# Mutational analysis of a nanobody designed against a Maridesulfovibrio DUF2590 family protein

Target, a DUF2590 family protein from Maridesulfovibrio: MYFDILISENDITLDAGGNPEKVTDLACIAQDLLHMIRDTGLLVELVANRDKRVTAENLIKIIIEVEDDERIVPGTCQIVEVTGQPGTFNLTAIAYDFGELGFSIEV

Starting nanobody (both chains are numbered sequentially): QLQLVESGGGLVQAGGSMRLSCAASRNIIIIYMGWHRQAPGKQRELVAKISDLGIKYADSVKGRFTISRDNTKNTVYLQMNSLKVEDTAVYYCAAVEYGELRLYWGQGTQVTVSS

In silico complex, binder last:
Amino acid sequence: MYFDILISENDITLDAGGNPEKVTDLACIAQDLLHMIRDTGLLVELVANRDKRVTAENLIKIIIEVEDDERIVPGTCQIVEVTGQPGTFNLTAIAYDFGELGFSIEV
Amino acid sequence: QLQLVESGGGLVQAGGSMRLSCAASRNIIIIYMGWHRQAPGKQRELVAKISDLGIKYADSVKGRFTISRDNTKNTVYLQMNSLKVEDTAVYYCAAVEYGELRLYWGQGTQVTVSS
């Protein structure tokens, strides 16, 4: 069974509070987090395991990695499963000084 | 909403022992509890955790630290033995509530190991 990319840059969302000067910095932070998540191999583990407990553990590891970034406000990273789309999760987080970012994770 | 209250930190001599406690402020189902630490100038790192998949320790503390949990009190403990100067850090409790994946952090407790 082969699994492809779980996160697309087309699915990145940015909310800089209507301040266009901050959008570029927020986008850089979001892209850095996306690359870090891909580099950890956690997305491969999510795709390879169908046990809900293993899925939850790997999503928790992703949250921990996101909040290890000093630019992210601790406690603001959330992952919520999309209603009606099993296996699709929305990740959101707040970056100091720049605003909210988000992206989708499909498993 | 969920508050984590750490206690037990302080100053200790190398080779000594210390026990940290972390209590959740309300009675909820918690699927992950753990300890992380951040030394000056370093990134925060996992020290030990308990989750539905079991217990894990960082290699640097294995055999010296023990994590345990009292589910009746929603409390996690970190027993730290054979402490080294390198264990000096702010120790943060972390937890995840069942139902919504969100990581809650305590405010941290300083552990200082003097030689």

The structures and binding effects described here may be plausible, but all are computed predictions and none has been measured.

## CDR3 and the periphery of the interface

Trial 1 mutates L to M at position 103, in the binder's CDR3, and predicted affinity falls sharply. In the starting design, L103 rests against I63 and I64 on a target helix. With methionine, the complex cannot be modelled reliably, so its contacts are unknown. One inference is that this hydrophobic patch suits a compact, branched side chain better than a longer, flexible one. The starting design remains the incumbent, the best design so far.

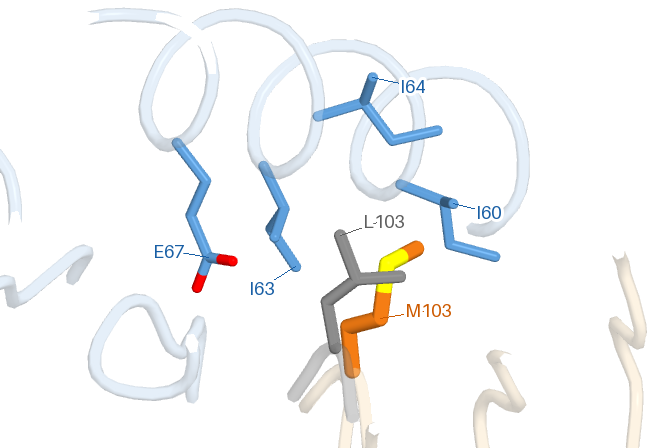
L to M at position 103, with the old side chain in gray, the new one in orange and target residues I60, I63, I64 and E67 in blue. These views use one predicted model apiece and draw its polar contacts as dashes; the text follows the consensus of the predictions, so the two can differ.

Trial 2 combines K to Y at position 56 in CDR2 with Y to E at position 98 in CDR3, and the pair outperforms the incumbent in silico. Neither position makes a persistent contact with the target before or after mutation. The contacts therefore do not explain the gain, and neither mutation can be credited alone. Both are carried forward.

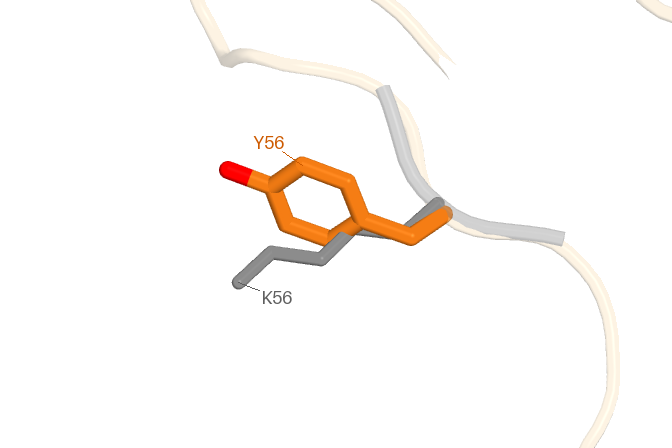
K to Y at position 56, with no target residue near enough to be drawn.

In trial 3, L to W at position 101 in CDR3 is disfavored by the calculation. The leucine lies against target L59, I60 and I79, and its backbone forms a hydrogen bond with that of I79, a strand residue. Tryptophan keeps these contacts and also reaches target A56, but binder I31 loses its contact with target I60. The large ring may be accommodated at the expense of neighboring packing. L101 is retained.

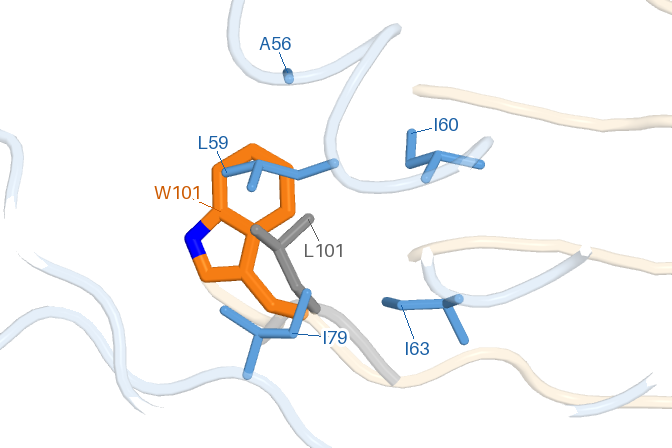
L to W at position 101, shown with target A56, L59, I60, I63 and I79.

## CDR2 and CDR1 along the helical face

Trial 4 changes L to F at position 53 in CDR2, and the variant is far inferior by the score. In the incumbent, binder L53 sits against target R53, V54 and E57, where it can meet the valine and the carbon stems of the two charged residues. The variant yields no dependable model of the complex. A flat, rigid ring may fit this surface less well than an aliphatic group, and the mutation is dropped.

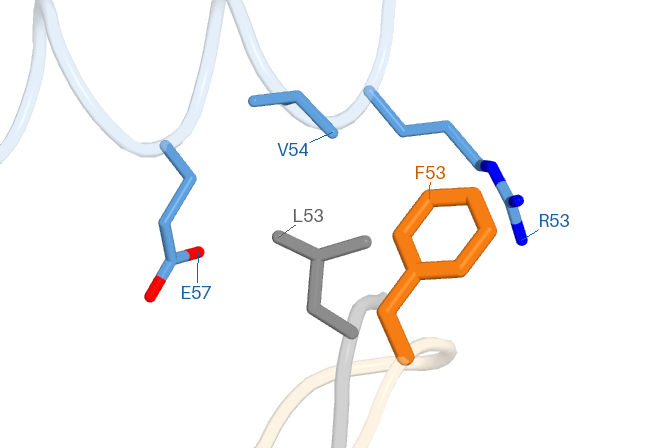
L to F at position 53, overlaid on the earlier design's pose beside target R53, V54 and E57.

In trial 5, L to G at position 53 is predicted to diminish binding. Removing the side chain removes its packing with target R53, V54 and E57. The backbones of binder G53 and D52 instead form hydrogen bonds to target E57, and binder K49 is no longer close to the like-charged target K61. These apparently helpful changes seem insufficient to replace the leucine's packing, and the incumbent stands.

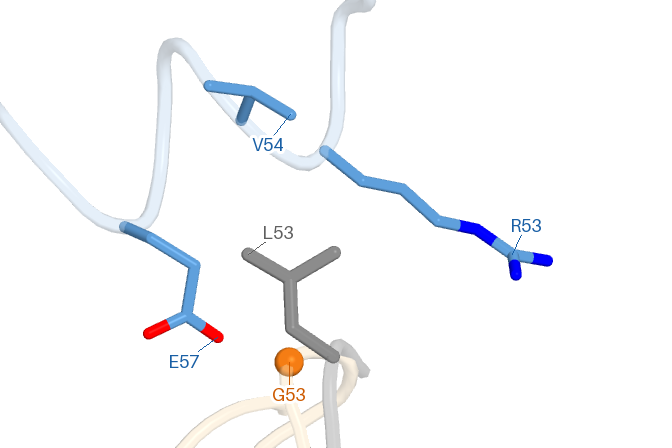
L to G at position 53, shown with target R53, V54 and E57.

Trial 6 pairs I to V at position 31 with Y to E at position 32, both in CDR1, and the variant underperforms by a wide margin in silico. In the incumbent, both residues touch target I60, and the tyrosine also covers target I64. The double mutant cannot be placed on the target with confidence. A carboxylate facing two isoleucines is plausibly costly, as is a shorter side chain at position 31, but the trial does not separate these effects. Neither mutation is kept.

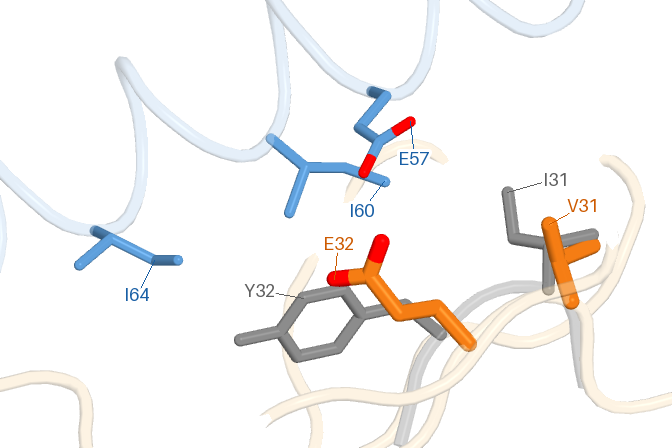
I to V at position 31 and Y to E at position 32, shown with target E57, I60 and I64.

Trial 7 mutates K to Y at position 49 in CDR2, and predicted affinity rises. The lysine forms a salt bridge with target E57 but also lies near the positive charge of target K61. Tyrosine engages the same glutamate through a hydrogen bond and carries no charge. The likely benefit is that a polar link survives while the repulsion disappears, suggesting that the value of a salt bridge depends on the charges around it. Y49 joins Y56 and E98 in the incumbent.

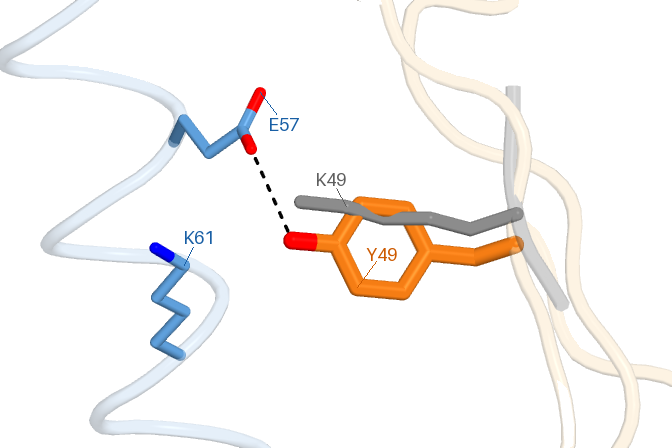
K to Y at position 49, shown with target E57 and K61.

Trial 8 tests L to G at position 53 with binder Y49 now present, and the calculation again disfavors it. As before, a backbone hydrogen bond to target E57 replaces the packing against target R53, V54 and E57. Elsewhere, binder R102 trades a hydrogen bond to target Q78 for one to the backbone of target G75. A loss in both backgrounds supports the inference that side-chain packing at position 53 matters. The leucine stays.

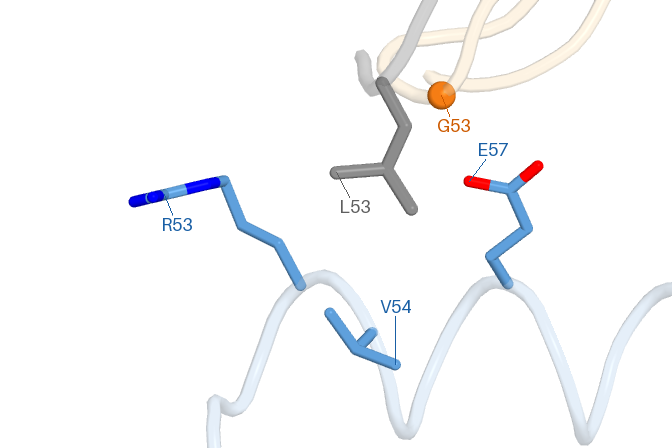
L to G at position 53, beside target residues R53, V54 and E57.

## The CDR3 periphery and CDR2 position 53

In trial 9, E to R at position 97 in CDR3 is predicted to boost binding. Neither side chain engages the target consistently, so direct contacts offer no explanation. The charge reversal might improve long-range attraction to this acidic target or alter the loop's conformational preferences, but both ideas are conjecture. R97 is carried forward in the new incumbent.

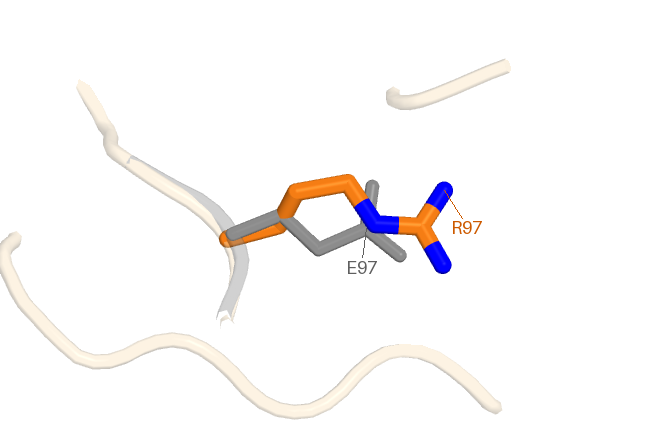
E to R at position 97, with no target residue close enough to appear.

Trial 10 changes L to V at position 53, and predicted affinity is essentially unchanged. Valine meets the same target residues as leucine: R53, V54 and E57. A somewhat shorter branched aliphatic group thus appears sufficient to cover this surface. With no clear advantage to the mutation, the incumbent keeps L53.

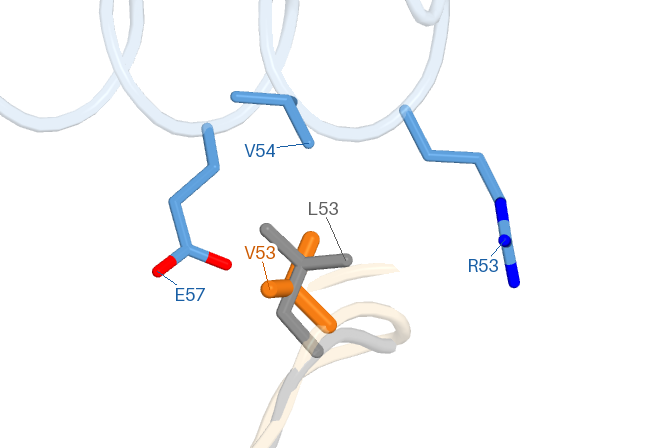
L to V at position 53, shown with target R53, V54 and E57.

In trial 11, L to W at position 53 underperforms in silico. Tryptophan still touches target R53 and E57 and extends to A56 and I60, but it gives up target V54. Binder S51 also loses its hydrogen bond to target E57. The ring seems to settle farther along the helix and disturb a neighboring polar contact, a cost that its wider reach does not repay. The mutation is not adopted.

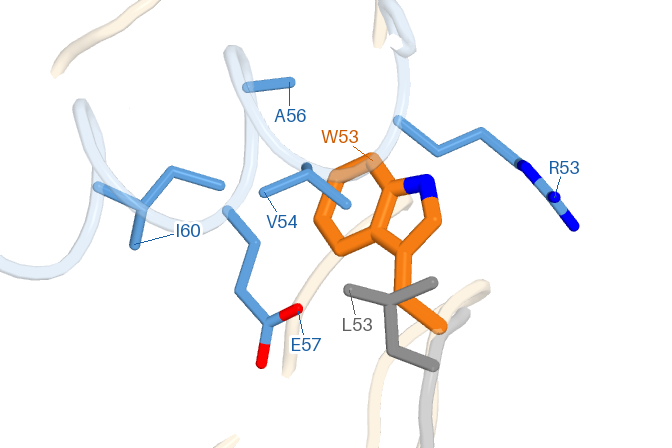
L to W at position 53, shown with target R53, V54, A56, E57 and I60.

Trial 12 introduces L to K at position 53, which is inferior by the score. Lysine lies along target V54 and E57 but loses contact with target R53, and it forms no salt bridge with the glutamate. A positive charge may be poorly suited to a site bordered by arginine. L53 is retained, and the variants at this position together suggest a preference for a medium-sized, uncharged aliphatic side chain.

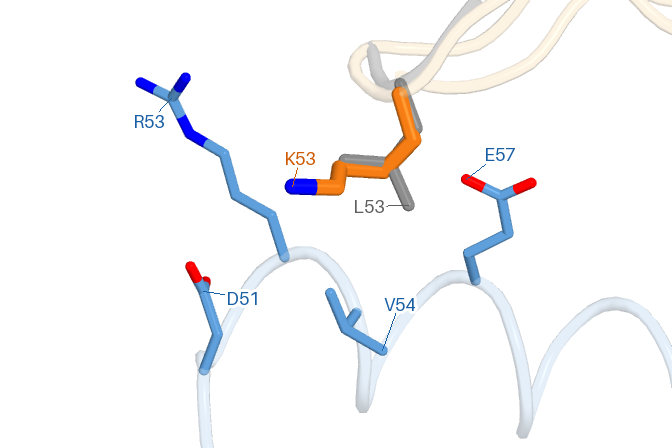
L to K at position 53, shown with target D51, R53, V54 and E57.

## The target strand and the surface around target I60

Trial 13 mutates R to L at position 102 in CDR3, and the variant is about level with the incumbent in silico. The arginine leans on target Q78 and donates a hydrogen bond to the backbone of target G75. Leucine preserves only the Q78 contact, and binder L103 no longer touches target I64. The arginine's hydrogen bond therefore seems dispensable, or its loss is offset in a way that the contacts do not reveal. R102 stays.

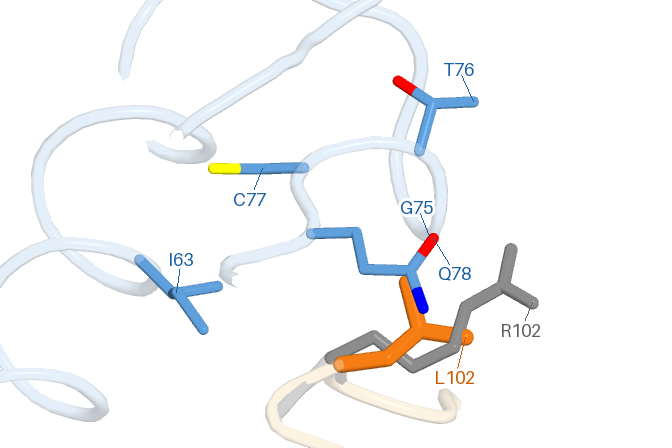
R to L at position 102, shown with target I63, G75, T76, C77 and Q78.

In trial 14, V to Y at position 96 in CDR3 is strongly disfavored by the calculation. Both side chains contact target I60. With tyrosine present, however, binder L101 loses its packing against target L59 and I60, while framework residue R44 of the binder gains a contact with target P74. The larger side chain probably crowds L101 away from the helix, and the new framework contact does not appear to compensate. V96 is retained.

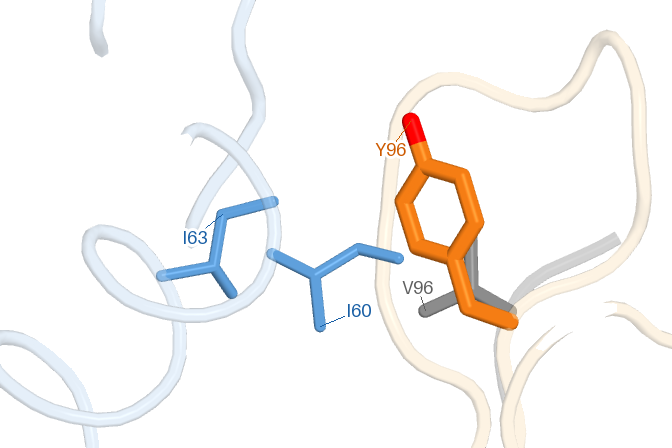
V to Y at position 96, shown with target I60 and I63.

Trial 15 changes L to T at position 101, and predicted affinity falls steeply. Threonine preserves the packing and backbone pairing with target I79 and adds another hydrogen bond to that residue's backbone. It does not, however, reach target L59 or I60. The value of leucine appears to lie in bridging the strand and the helix with a nonpolar group of suitable size, which extra hydrogen bonding does not replace. The incumbent is unchanged.

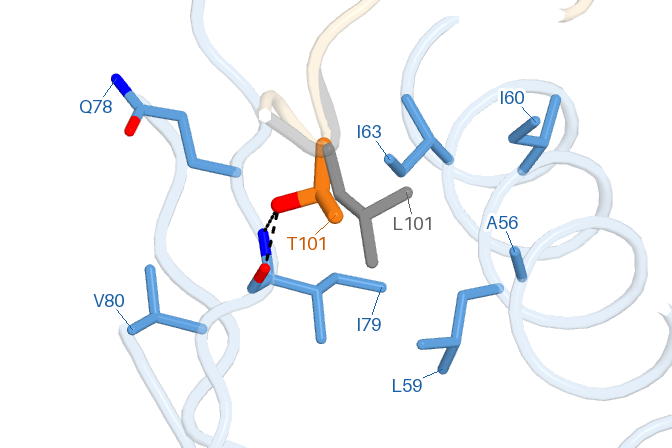
L to T at position 101, shown with target residues including L59, I60 and I79.

Trial 16 combines S to N at position 51 in CDR2 with V to I at position 96 in CDR3, and the pair is predicted to diminish binding greatly. Asparagine keeps the serine's hydrogen bond to target E57, and isoleucine keeps the valine's contact with target I60. Binder I31, however, loses its hold on I60. Both new side chains are slightly larger, so crowding is possible, although the contacts hardly account for so large a loss. Neither mutation can be blamed alone, and both are discarded.

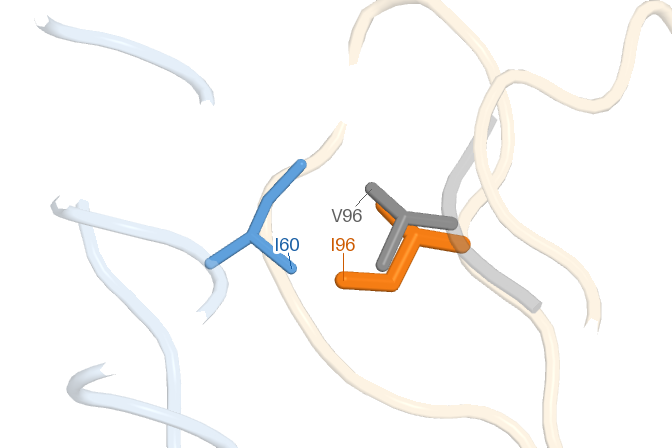
V to I at position 96, shown with target I60.

## The interface as a whole

The best design overall is the incumbent established in trial 9. It carries K to Y at position 49, K to Y at position 56, E to R at position 97 and Y to E at position 98. It far outperforms the starting nanobody in silico, and its interface is predicted with confidence. Of the mutated residues, only Y49 contacts the target consistently.

Final nanobody: QLQLVESGGGLVQAGGSMRLSCAASRNIIIIYMGWHRQAPGKQRELVAYISDLGIYYADSVKGRFTISRDNTKNTVYLQMNSLKVEDTAVYYCAAVREGELRLYWGQGTQVTVSS

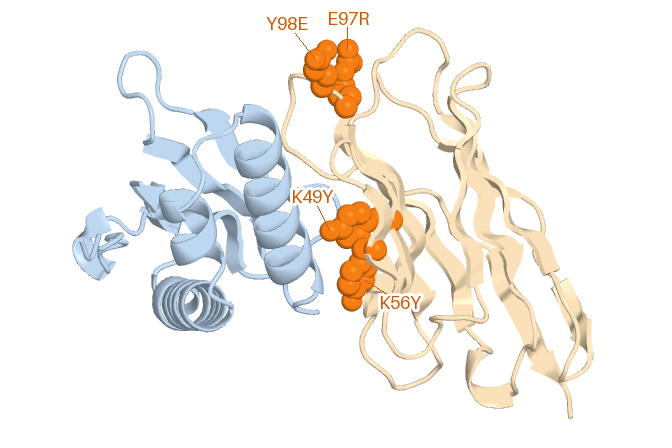
The whole final complex, with the target in pale blue, the binder in pale orange and the side chains that differ from the start as orange spheres.

The predictions favor a binder that covers the target's hydrophobic helical face with closely fitting, largely nonpolar side chains. Binder I31, Y32, V96 and L101 converge on target I60, while binder Y32, H36 and L103 cover target I64. Leucine is preferred among the residues tried at position 101, where it spans target L59, I60 and I79 and pairs with the strand backbone, and at position 103, where it also meets target I63. Small valine is favored at position 96. Binder framework residues R44 and W105 form hydrogen bonds with target E67, although their importance is untested.

Around target E57, the calculation favors a neutral hydrogen-bond donor, tyrosine, at binder position 49, alongside the retained S51 and either leucine or valine at position 53. Position 102 accepts arginine or leucine against target Q78. Away from the contact surface, binder R97 and the combination of Y56 with E98 are favored for reasons that remain unclear.

The predictions argue against lysine at binder position 49, near target K61, and against glycine, lysine or the aromatic residues tried at position 53. They also disfavor methionine at 103, tyrosine at 96, and both bulky tryptophan and small, polar threonine at 101, as well as the pairings of V31 with E32 and N51 with I96. On this target, they generally favor preserving the existing nonpolar packing over exchanging it for added bulk or extra hydrogen bonds.